Biochemist: How does a binder grip a mostly helical surface where greasy leucines and isoleucines lie among charged glutamates? That is the problem this RelE/ParE family toxin, from an Algoriphagus type II toxin-antitoxin system, poses for a nanobody.

The target is: MKYSLQILNSAEIEISDAINYYERKLIGLGQRFLESVERSLSLIAKTPELYAIKKMPFRSCPLKGFPYLIFYAIEGEVIVVYSIFNTAQDPAKWPWNRESN

The starting nanobody is: QVQLVESGGGLVQAGASLRLSCAASGSIPISVFSRMGWYRQAPGKQRELVAAIPLKVDLTNYADSVKGRFTISRDRAKNMVYLQMNSLKPEDTAVYYCNFRDLALSLGEESWGQGTQVTVSS

Co-folded model of the target and the binder:
């Protein structure tokens, strides 16, 4: 098995919240957000080191078409997705700047 | 480890309705990426998505060619997914397959049913 994905519960909540937000703005936009996340995660799983380390061990993947970053780390044979972060938020809220919640 | 069994196909005249059912069994993992759906394959064509219903978020998705005519729905208690097909056209003739997929399970791995034939006569 190549890499598997582990999506932290906090990241799942962030994905769900963004989907609902965009779907309320325009029918179908939440689906486009989800598809963009899926495409990015599929690419990350195939080529985990494609995106540069932002702060060890975290890598940052910009989400195409949406103002979000995927923060993830390679932990053995598992890619752990820590956050789907809205870039309009204060960088102090990045995963490595937050107290563990 | 999800097993899928389709039913409800048949031969109908153009303009008629059919309802396809898909029974899911086994271990069904649930994430924001979990979805069940219907695909179809006409002779000589590639398998195409018809409709999908995510299991954890409120997003249904339809192919443009079926919007307004087909409705996907789910009975969570029975682990059933349905495709209500109204105003059927000869172009809807295909084998219809139920599908389960989740990105968090090894990428590209999916569960498929055996397929059920839908034939729409002119």
């Amino acid at each position: 098995m190549k890499y598997s994905l582990q999506i932290l519960n906090s990241a799942e909540i962030e994905i769900s919240d963004a989907i609902n937000y965009y779907e309320r703005k325009l029918i179908g936009l939440g689906q486009r957000f989800l598809e963009s996340v899926e495409r990015s995660l599929s690419l990350i799983a195939k080529t985990p080191e494609l995106y540069a380390i932002k702060k060890m061990p975290f890598r940052s993947c910009p989400l195409k078409g949406f103002p979000y970053l995927i923060f993830y780390a390679i932990e053995g044979e598992v890619i752990v997705v820590y956050s789907i972060f809205n870039t309009a938020q204060d960088p102090a809220k990045w995963p490595w700047n937050r107290e563990s919640n | 480890q999800v097993q899928l069994v389709e039913s409800g196909g048949g031969l109908v005249q153009a303009g008629a309705s059919l309802r396809l059912s898909c029974a899911a069994s086994g271990s069904i993992p649930i994430s924001v990426f979990s979805r069940m759906g219907w695909y179809r394959q006409a002779p000589g064509k590639q398998r195409e998505l018809v409709a999908a219903i995510p299991l954890k978020v409120d997003l249904t998705n339809y192919a443009d060619s079926v919007k307004g005519r087909f409705t996907i729905s789910r009975d969570r208690a029975k682990n059933m997914v349905y495709l209500q097909m109204n105003s059927l056209k000869p172009e809807d003739t295909a084998v219809y397959y139920c599908n389960f997929r989740d990105l968090a399970l090894s990428l590209g791995e999916e569960s498929w049913g055996q397929g059920t034939q839908v034939t729409v006569s002119s």

Structural biologist: All structures and outcomes here are computed predictions, untested by experiment. Numbering is sequential along each chain, with no antibody scheme. Every substitution is made in the current lead, meaning the best binder so far.

Biochemist: In CDR1, Val32 touches target Glu12 and Ile15; in CDR2, Leu59 touches target Ile19, Glu23 and Gly30. Is Val32 to Gln with Leu59 to Asn enhancing, neutral or detrimental?

Structural biologist: Strongly detrimental, by prediction. No reliable binding arrangement emerges, perhaps because polar amides cover the target's isoleucines poorly.

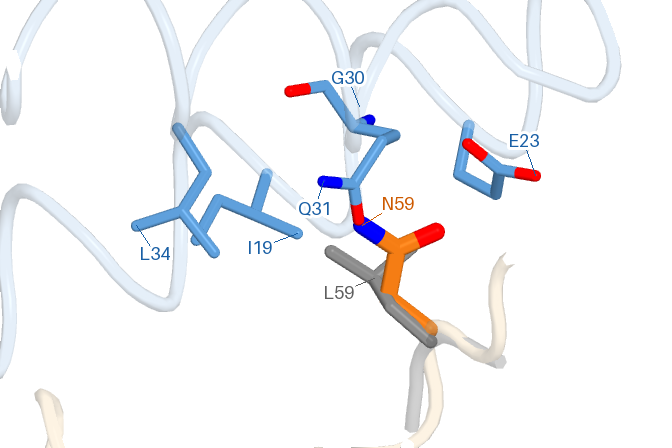
Leu59 to Asn, overlaid on the earlier pose near target Ile19, Glu23 and Gly30, with the old side chain gray, the new orange and target residues blue. Only one of the repeated predictions is pictured each time, with dashes for its possible hydrogen bonds; only those that persist from model to model count as bonds in the text.

Biochemist: Arg35 and Lys56 form salt bridges with target Glu38 and Glu12, respectively. What happens with Arg35 to Ser and Lys56 to Gly?

Structural biologist: Predicted binding gets much weaker, and the binder's placement becomes uncertain. Removing two positive charges facing glutamates is a plausible cause.

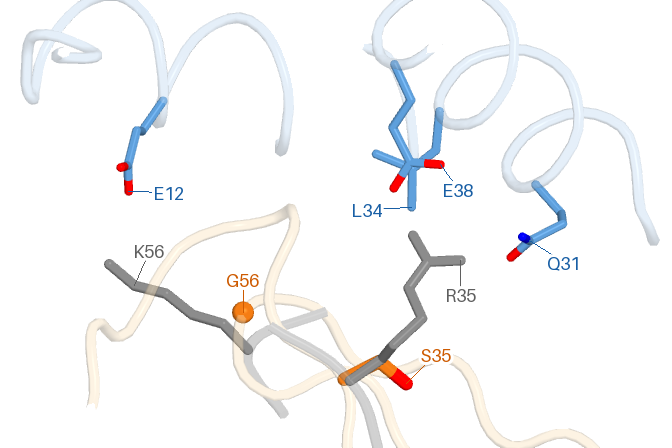
Arg35 to Ser and Lys56 to Gly, with target Glu12 and Glu38.

Biochemist: Phe33 nestles among target Ile7, Ile15, Leu34, Val37, Glu38 and Leu41. Which way, if any, would Phe33 to Tyr with Leu59 to Val move binding?

Structural biologist: Sharply downward in the prediction, with no dependable pose. Tyrosine may bury a hydroxyl in a greasy pocket, while valine may lack leucine's reach.

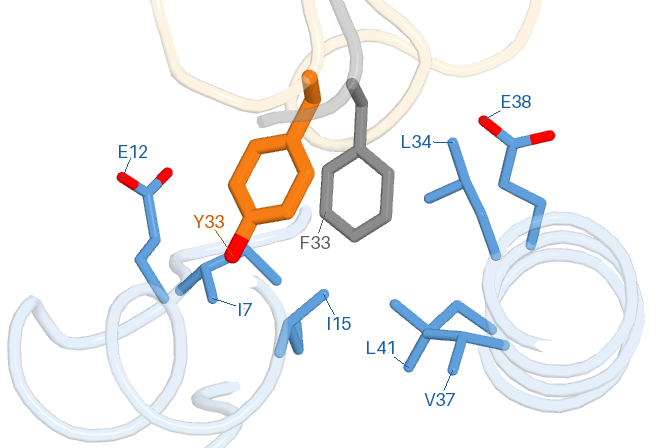
Phe33 to Tyr, overlaid on the earlier pose near target Ile15, Leu34 and Leu41.

Biochemist: In CDR3, Leu103 rests against target Leu5, Glu38 and Leu41. Does Leu103 to Asp improve binding?

Structural biologist: No, it is predicted to bind worse. The pose is uncertain, but a carboxylate probably suits neither the leucines nor the glutamate.

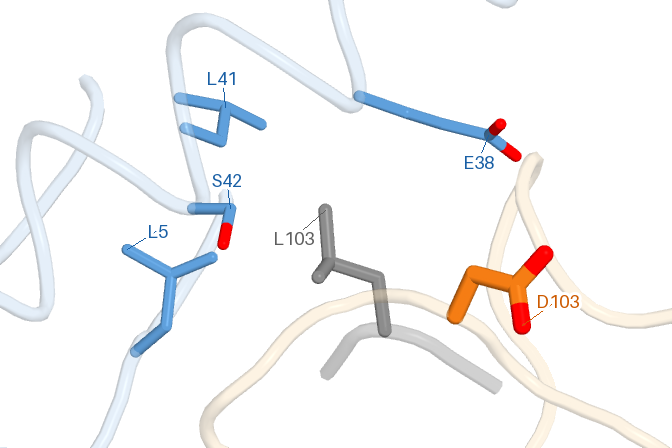
Leu103 to Asp, with target Leu5, Glu38 and Leu41.

Biochemist: How would you classify Phe33 to Trp, in that pocket, with Lys56 to Asn, at the bridge to target Glu12?

Structural biologist: As very detrimental to predicted affinity. No convincing complex forms. The larger ring may not fit, and asparagine lacks lysine's charge; either could matter.

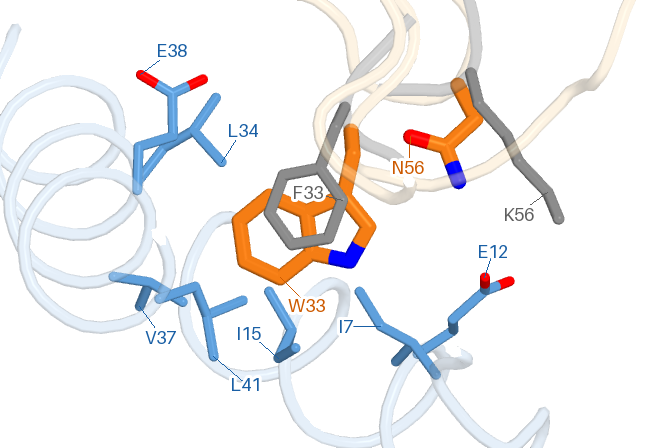
Phe33 to Trp and Lys56 to Asn, with target Glu12, Ile15 and Leu34.

Biochemist: Pro29 in CDR1 has no consistent target contact, and Ala104 in CDR3 just grazes target Leu5. What happens with Pro29 to Phe and Ala104 to Leu?

Structural biologist: Predicted binding improves, and this becomes the current lead. Leu104 settles against target Leu5, the binder's Val32 backbone gains a hydrogen bond to target Glu12, and Phe29 finds no steady partner. Extra nonpolar burial may explain it, though neither substitution is tested alone.

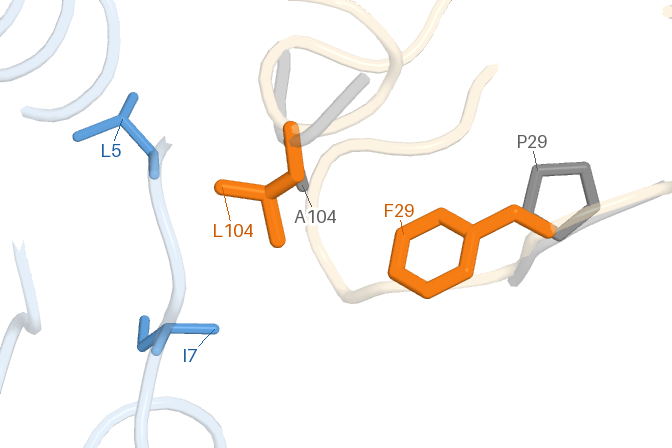
Ala104 to Leu and Pro29 to Phe, with target Leu5 and Ile7.

Biochemist: Ser31 brushes target Glu12, and Leu103 still meets target Leu5, Glu38 and Leu41. Where would Ser31 to Asp with Leu103 to Met move binding?

Structural biologist: Downward, as modelled. Asp31 puts a negative charge near target Glu12, and Met103 keeps only target Glu38. Repulsion and lost packing could both contribute.

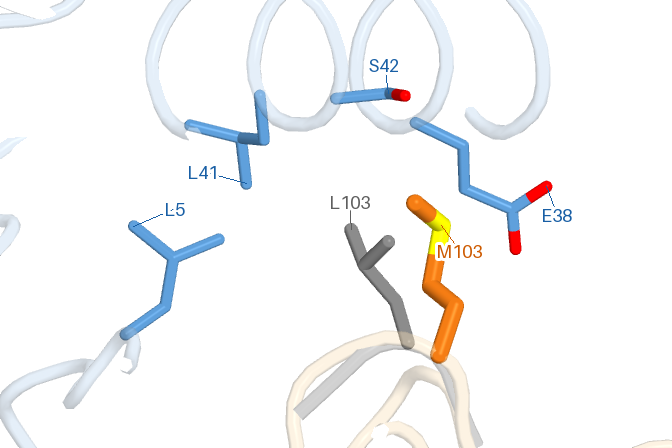
Leu103 to Met, with target Leu5, Glu38 and Leu41.

Biochemist: Does it bind better with Val32 to Arg, beside target Glu12 and Ile15, and Leu103 to Asn, beside those target leucines?

Structural biologist: No, predicted binding is far worse, with no settled pose. Both introduce polar groups where hydrocarbon probably fits better, despite the glutamate near arginine.

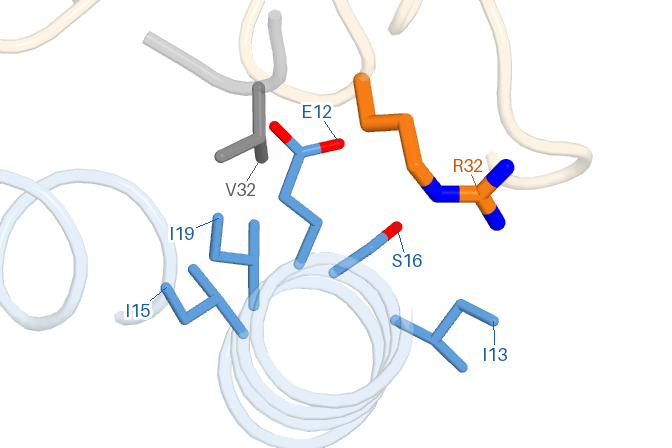
Val32 to Arg, with target Glu12, Ile15 and Ser16.

Biochemist: Val57 in CDR2 contacts target Ser16 and Ile19. Is Val57 to Thr enhancing, neutral or detrimental?

Structural biologist: Strongly detrimental, as computed. Thr57 keeps only target Ile19, and binder Phe33 loses target Ile15. Threonine is nearly valine's shape, so the cost may lie in pulling its hydroxyl out of water.

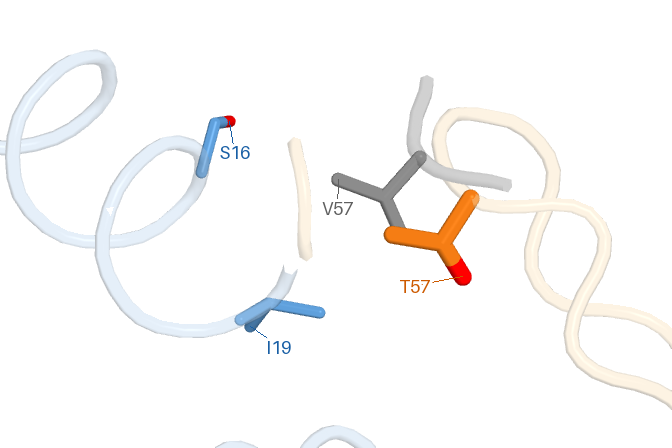
Val57 to Thr, with target Ser16 and Ile19.

Biochemist: Leu59 now lies against target Ile19, Glu23, Gly30 and Gln31. What happens if we go with Leu59 to Arg?

Structural biologist: Expected binding gets much weaker, and no trustworthy placement appears. Any attraction to target Glu23 apparently cannot replace leucine's nonpolar fit.

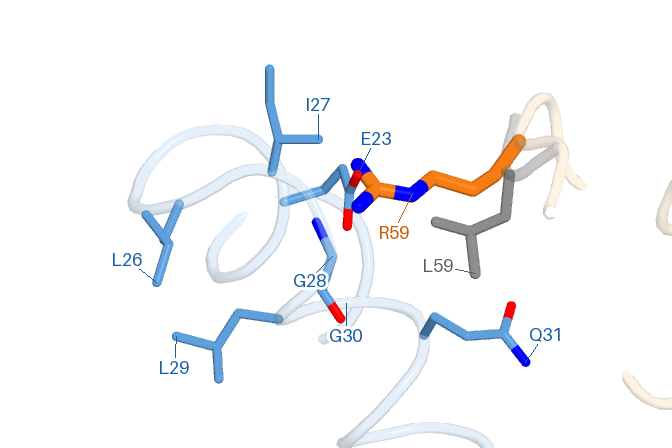
Leu59 to Arg, overlaid on the earlier pose near target Glu23, Gly30 and Gln31.

Biochemist: Val57 and Leu59 both touch target Ile19. In what direction, if any, would Val57 to Ala with Leu59 to Phe move binding?

Structural biologist: It is predicted to stay about level, so the current lead stands. Ala57 only skims target Ile19, while Phe59 covers target Ile19, Gln31 and Leu34. The larger residue may compensate for the smaller.

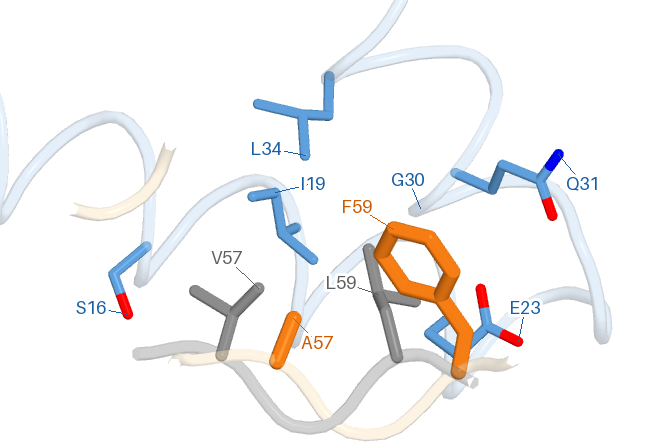
Leu59 to Phe and Val57 to Ala, with target Ile19, Gln31 and Leu34.

Biochemist: Does binding improve with Ser31 to Asn, at the edge of target Glu12, and Arg35 to Ser, at the bridge to target Glu38?

Structural biologist: No, the prediction is far worse. The bridge disappears, and binder Leu103 loses target Leu5 and Leu41. Asn31 keeps serine's glancing contact, so I suspect the missing arginine, without proof.

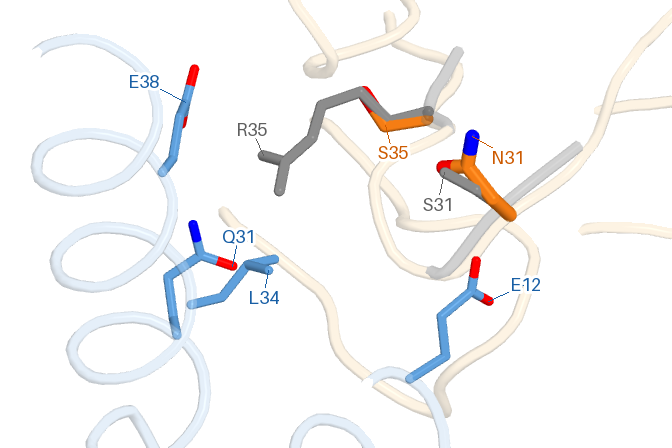
Arg35 to Ser and Ser31 to Asn, with target Glu12 and Glu38.

Biochemist: Phe33 fills its pocket, while Asn61 in CDR2 hardly reaches target Gln31. How would you classify Phe33 to Val with Asn61 to Arg?

Structural biologist: Highly detrimental to modelled affinity. Val33 retains only target Glu38, Val32 loses its hydrogen bond, and binder Leu59 and Leu103 lose some packing. Arg61 meets target Gln31 and forms a salt bridge with target Glu35, and Leu104 gains target Ile7, but these apparently cannot offset an underfilled pocket.

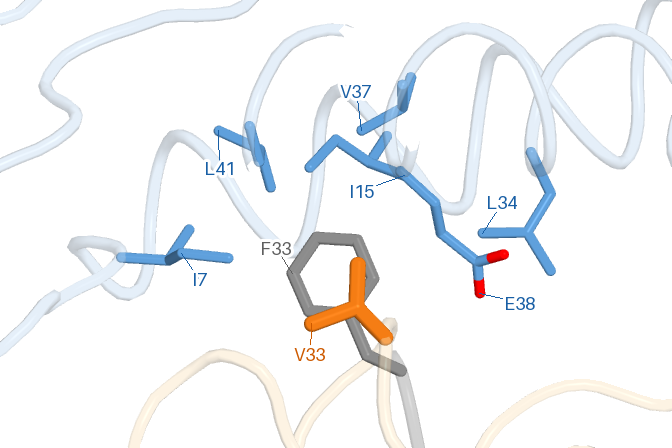
Phe33 to Val, with target Ile15, Leu34, Glu38 and Leu41.

Biochemist: What happens with Ser31 to Val alone, where serine lightly touches target Glu12?

Structural biologist: Computed binding gets much weaker. Val31 presses against that glutamate, but Leu103 loses target Leu41, and Leu104 trades target Leu5 for Glu38. The branched side chain may shift how the whole binder sits.

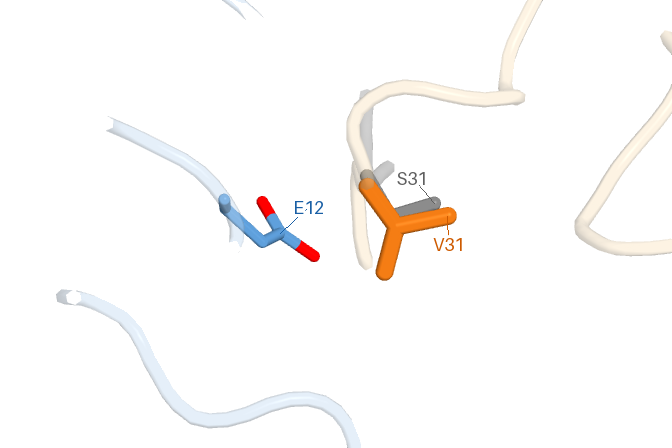
Ser31 to Val, with target Glu12.

Biochemist: Leu103 and Leu107 both lean on target Leu5. Which way would Leu103 to Tyr with Leu107 to Ile move binding?

Structural biologist: Steeply downward, by prediction. Neither new residue holds a contact, and Val32 loses its hydrogen bond, although Leu104 picks up target Leu41. Shape probably matters here as well as greasiness.

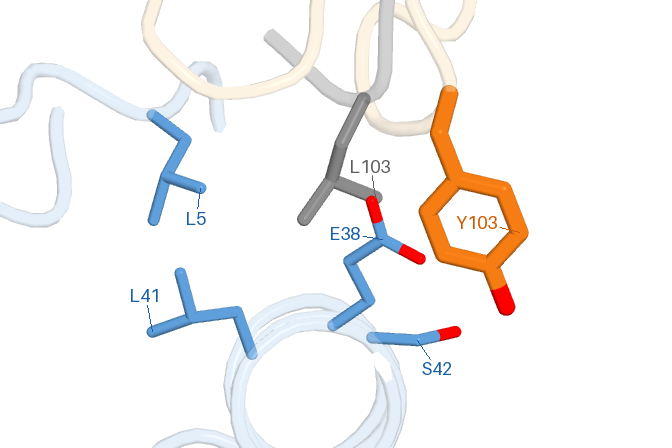
Leu103 to Tyr, with target Leu5, Glu38 and Leu41.

Biochemist: Leu105 in CDR3 makes no lasting target contact. Does Leu105 to Ile make the nanobody bind better?

Structural biologist: Yes, predicted binding goes up, making this the current lead. Ile105 also lacks a steady partner, while Leu104 gains target Ile7 and Arg35 loses its bridge to target Glu38. The loop may settle differently, but the contacts don't clearly explain the gain.

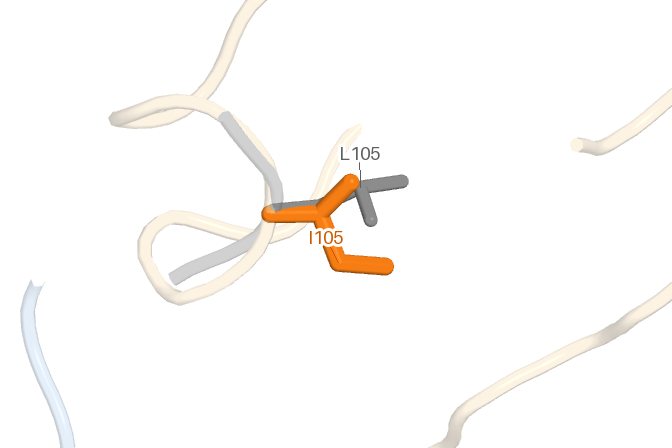
Leu105 to Ile, with no target residue close enough to draw.

Biochemist: Phe33 now touches target Ile15, Leu34, Val37, Glu38 and Leu41, and Leu59 has added target Leu34 to its contacts. Is Phe33 to Arg with Leu59 to Phe enhancing, neutral or detrimental?

Structural biologist: Severely detrimental in the prediction, leaving the pose unresolved. Phe59 is tolerated alongside Ala57, so a charge in the nonpolar pocket is the likelier cause.

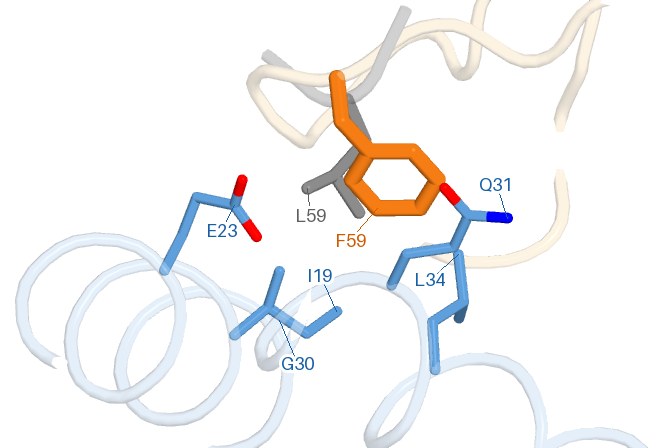
Leu59 to Phe, with target Ile19, Gln31 and Leu34.

Biochemist: Ser31 still grazes target Glu12, and Pro54 in CDR2 has no stable contact. What happens with Ser31 to Asn and Pro54 to Asn?

Structural biologist: Modelled binding improves, and both join the current lead. Asn31 and Asn54 only brush target Glu12 and Leu34, respectively, while Val57 loses target Ile19 and Leu59 loses target Gly30 and Leu34. These contacts don't explain the improvement; replacing proline might relax CDR2.

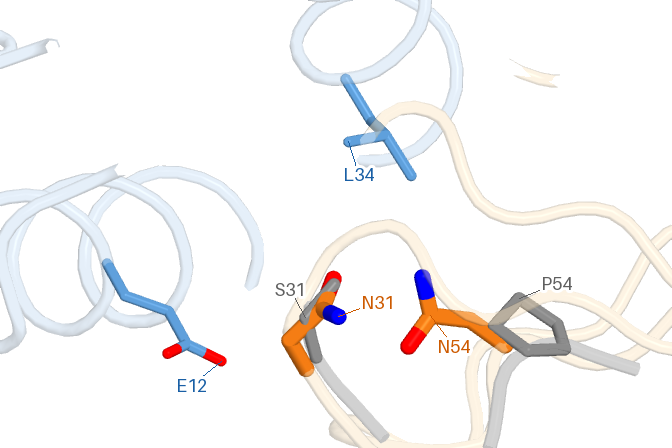
Ser31 to Asn and Pro54 to Asn, with target Glu12 and Leu34.

Biochemist: Phe33 and Leu103 share target Glu38 and Leu41. In what direction would Phe33 to Pro with Leu103 to Ala move binding?

Structural biologist: Far downward, as predicted, with no reliable pose. Both remove nonpolar bulk that probably anchors the binder, and proline may also distort CDR1.

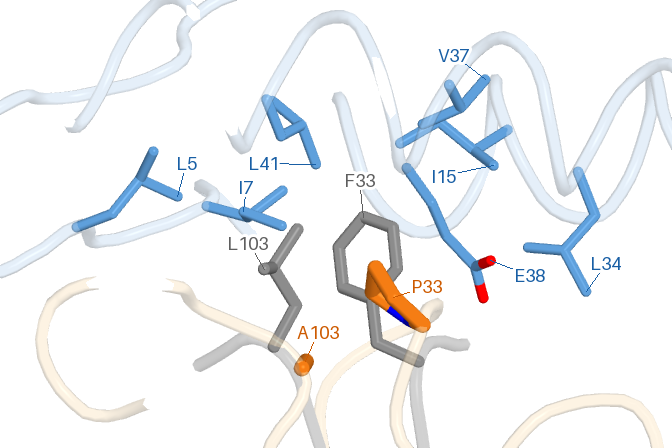
Phe33 to Pro and Leu103 to Ala, with target Leu5, Ile15, Glu38 and Leu41.

Biochemist: Which design is best overall?

Structural biologist: The one carrying Pro29 to Phe, Ser31 to Asn, Pro54 to Asn, Ala104 to Leu and Leu105 to Ile. It is predicted to bind far better than the start, with a confidently modelled interface.

Its sequence is: QVQLVESGGGLVQAGASLRLSCAASGSIFINVFSRMGWYRQAPGKQRELVAAINLKVDLTNYADSVKGRFTISRDRAKNMVYLQMNSLKPEDTAVYYCNFRDLLISLGEESWGQGTQVTVSS

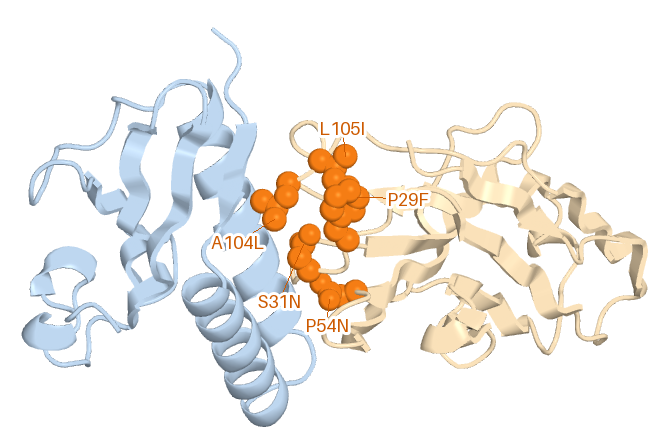
The final complex, with the target pale blue, the binder pale orange and side chains that differ from the start as orange spheres.

Biochemist: So what does this target want from a binder?

Structural biologist: The predictions favor closely fitted nonpolar side chains on all three loops. In CDR1, Phe33 fills the pocket lined by target Ile7, Ile15, Leu34, Val37 and Leu41, while Val32 covers target Ile15 and hydrogen-bonds through its backbone to target Glu12. In CDR2, Val57 and Leu59 cover target Ser16 and Ile19, with alanine and phenylalanine a comparable pair. In CDR3, Leu103, Leu104 and Leu107 gather around target Leu5.

They disfavor polar or charged replacements at binder positions 57, 59 and 103, and valine at 31. Every variant replacing binder Val32, Phe33, Arg35 or Lys56 also fares much worse, though always with a second substitution. The best design lacks the starting salt bridges, so those appear dispensable. Overall, the predictions favor keeping the nonpolar core and varying the loop positions around it, rather than trading that core for charges facing the glutamates.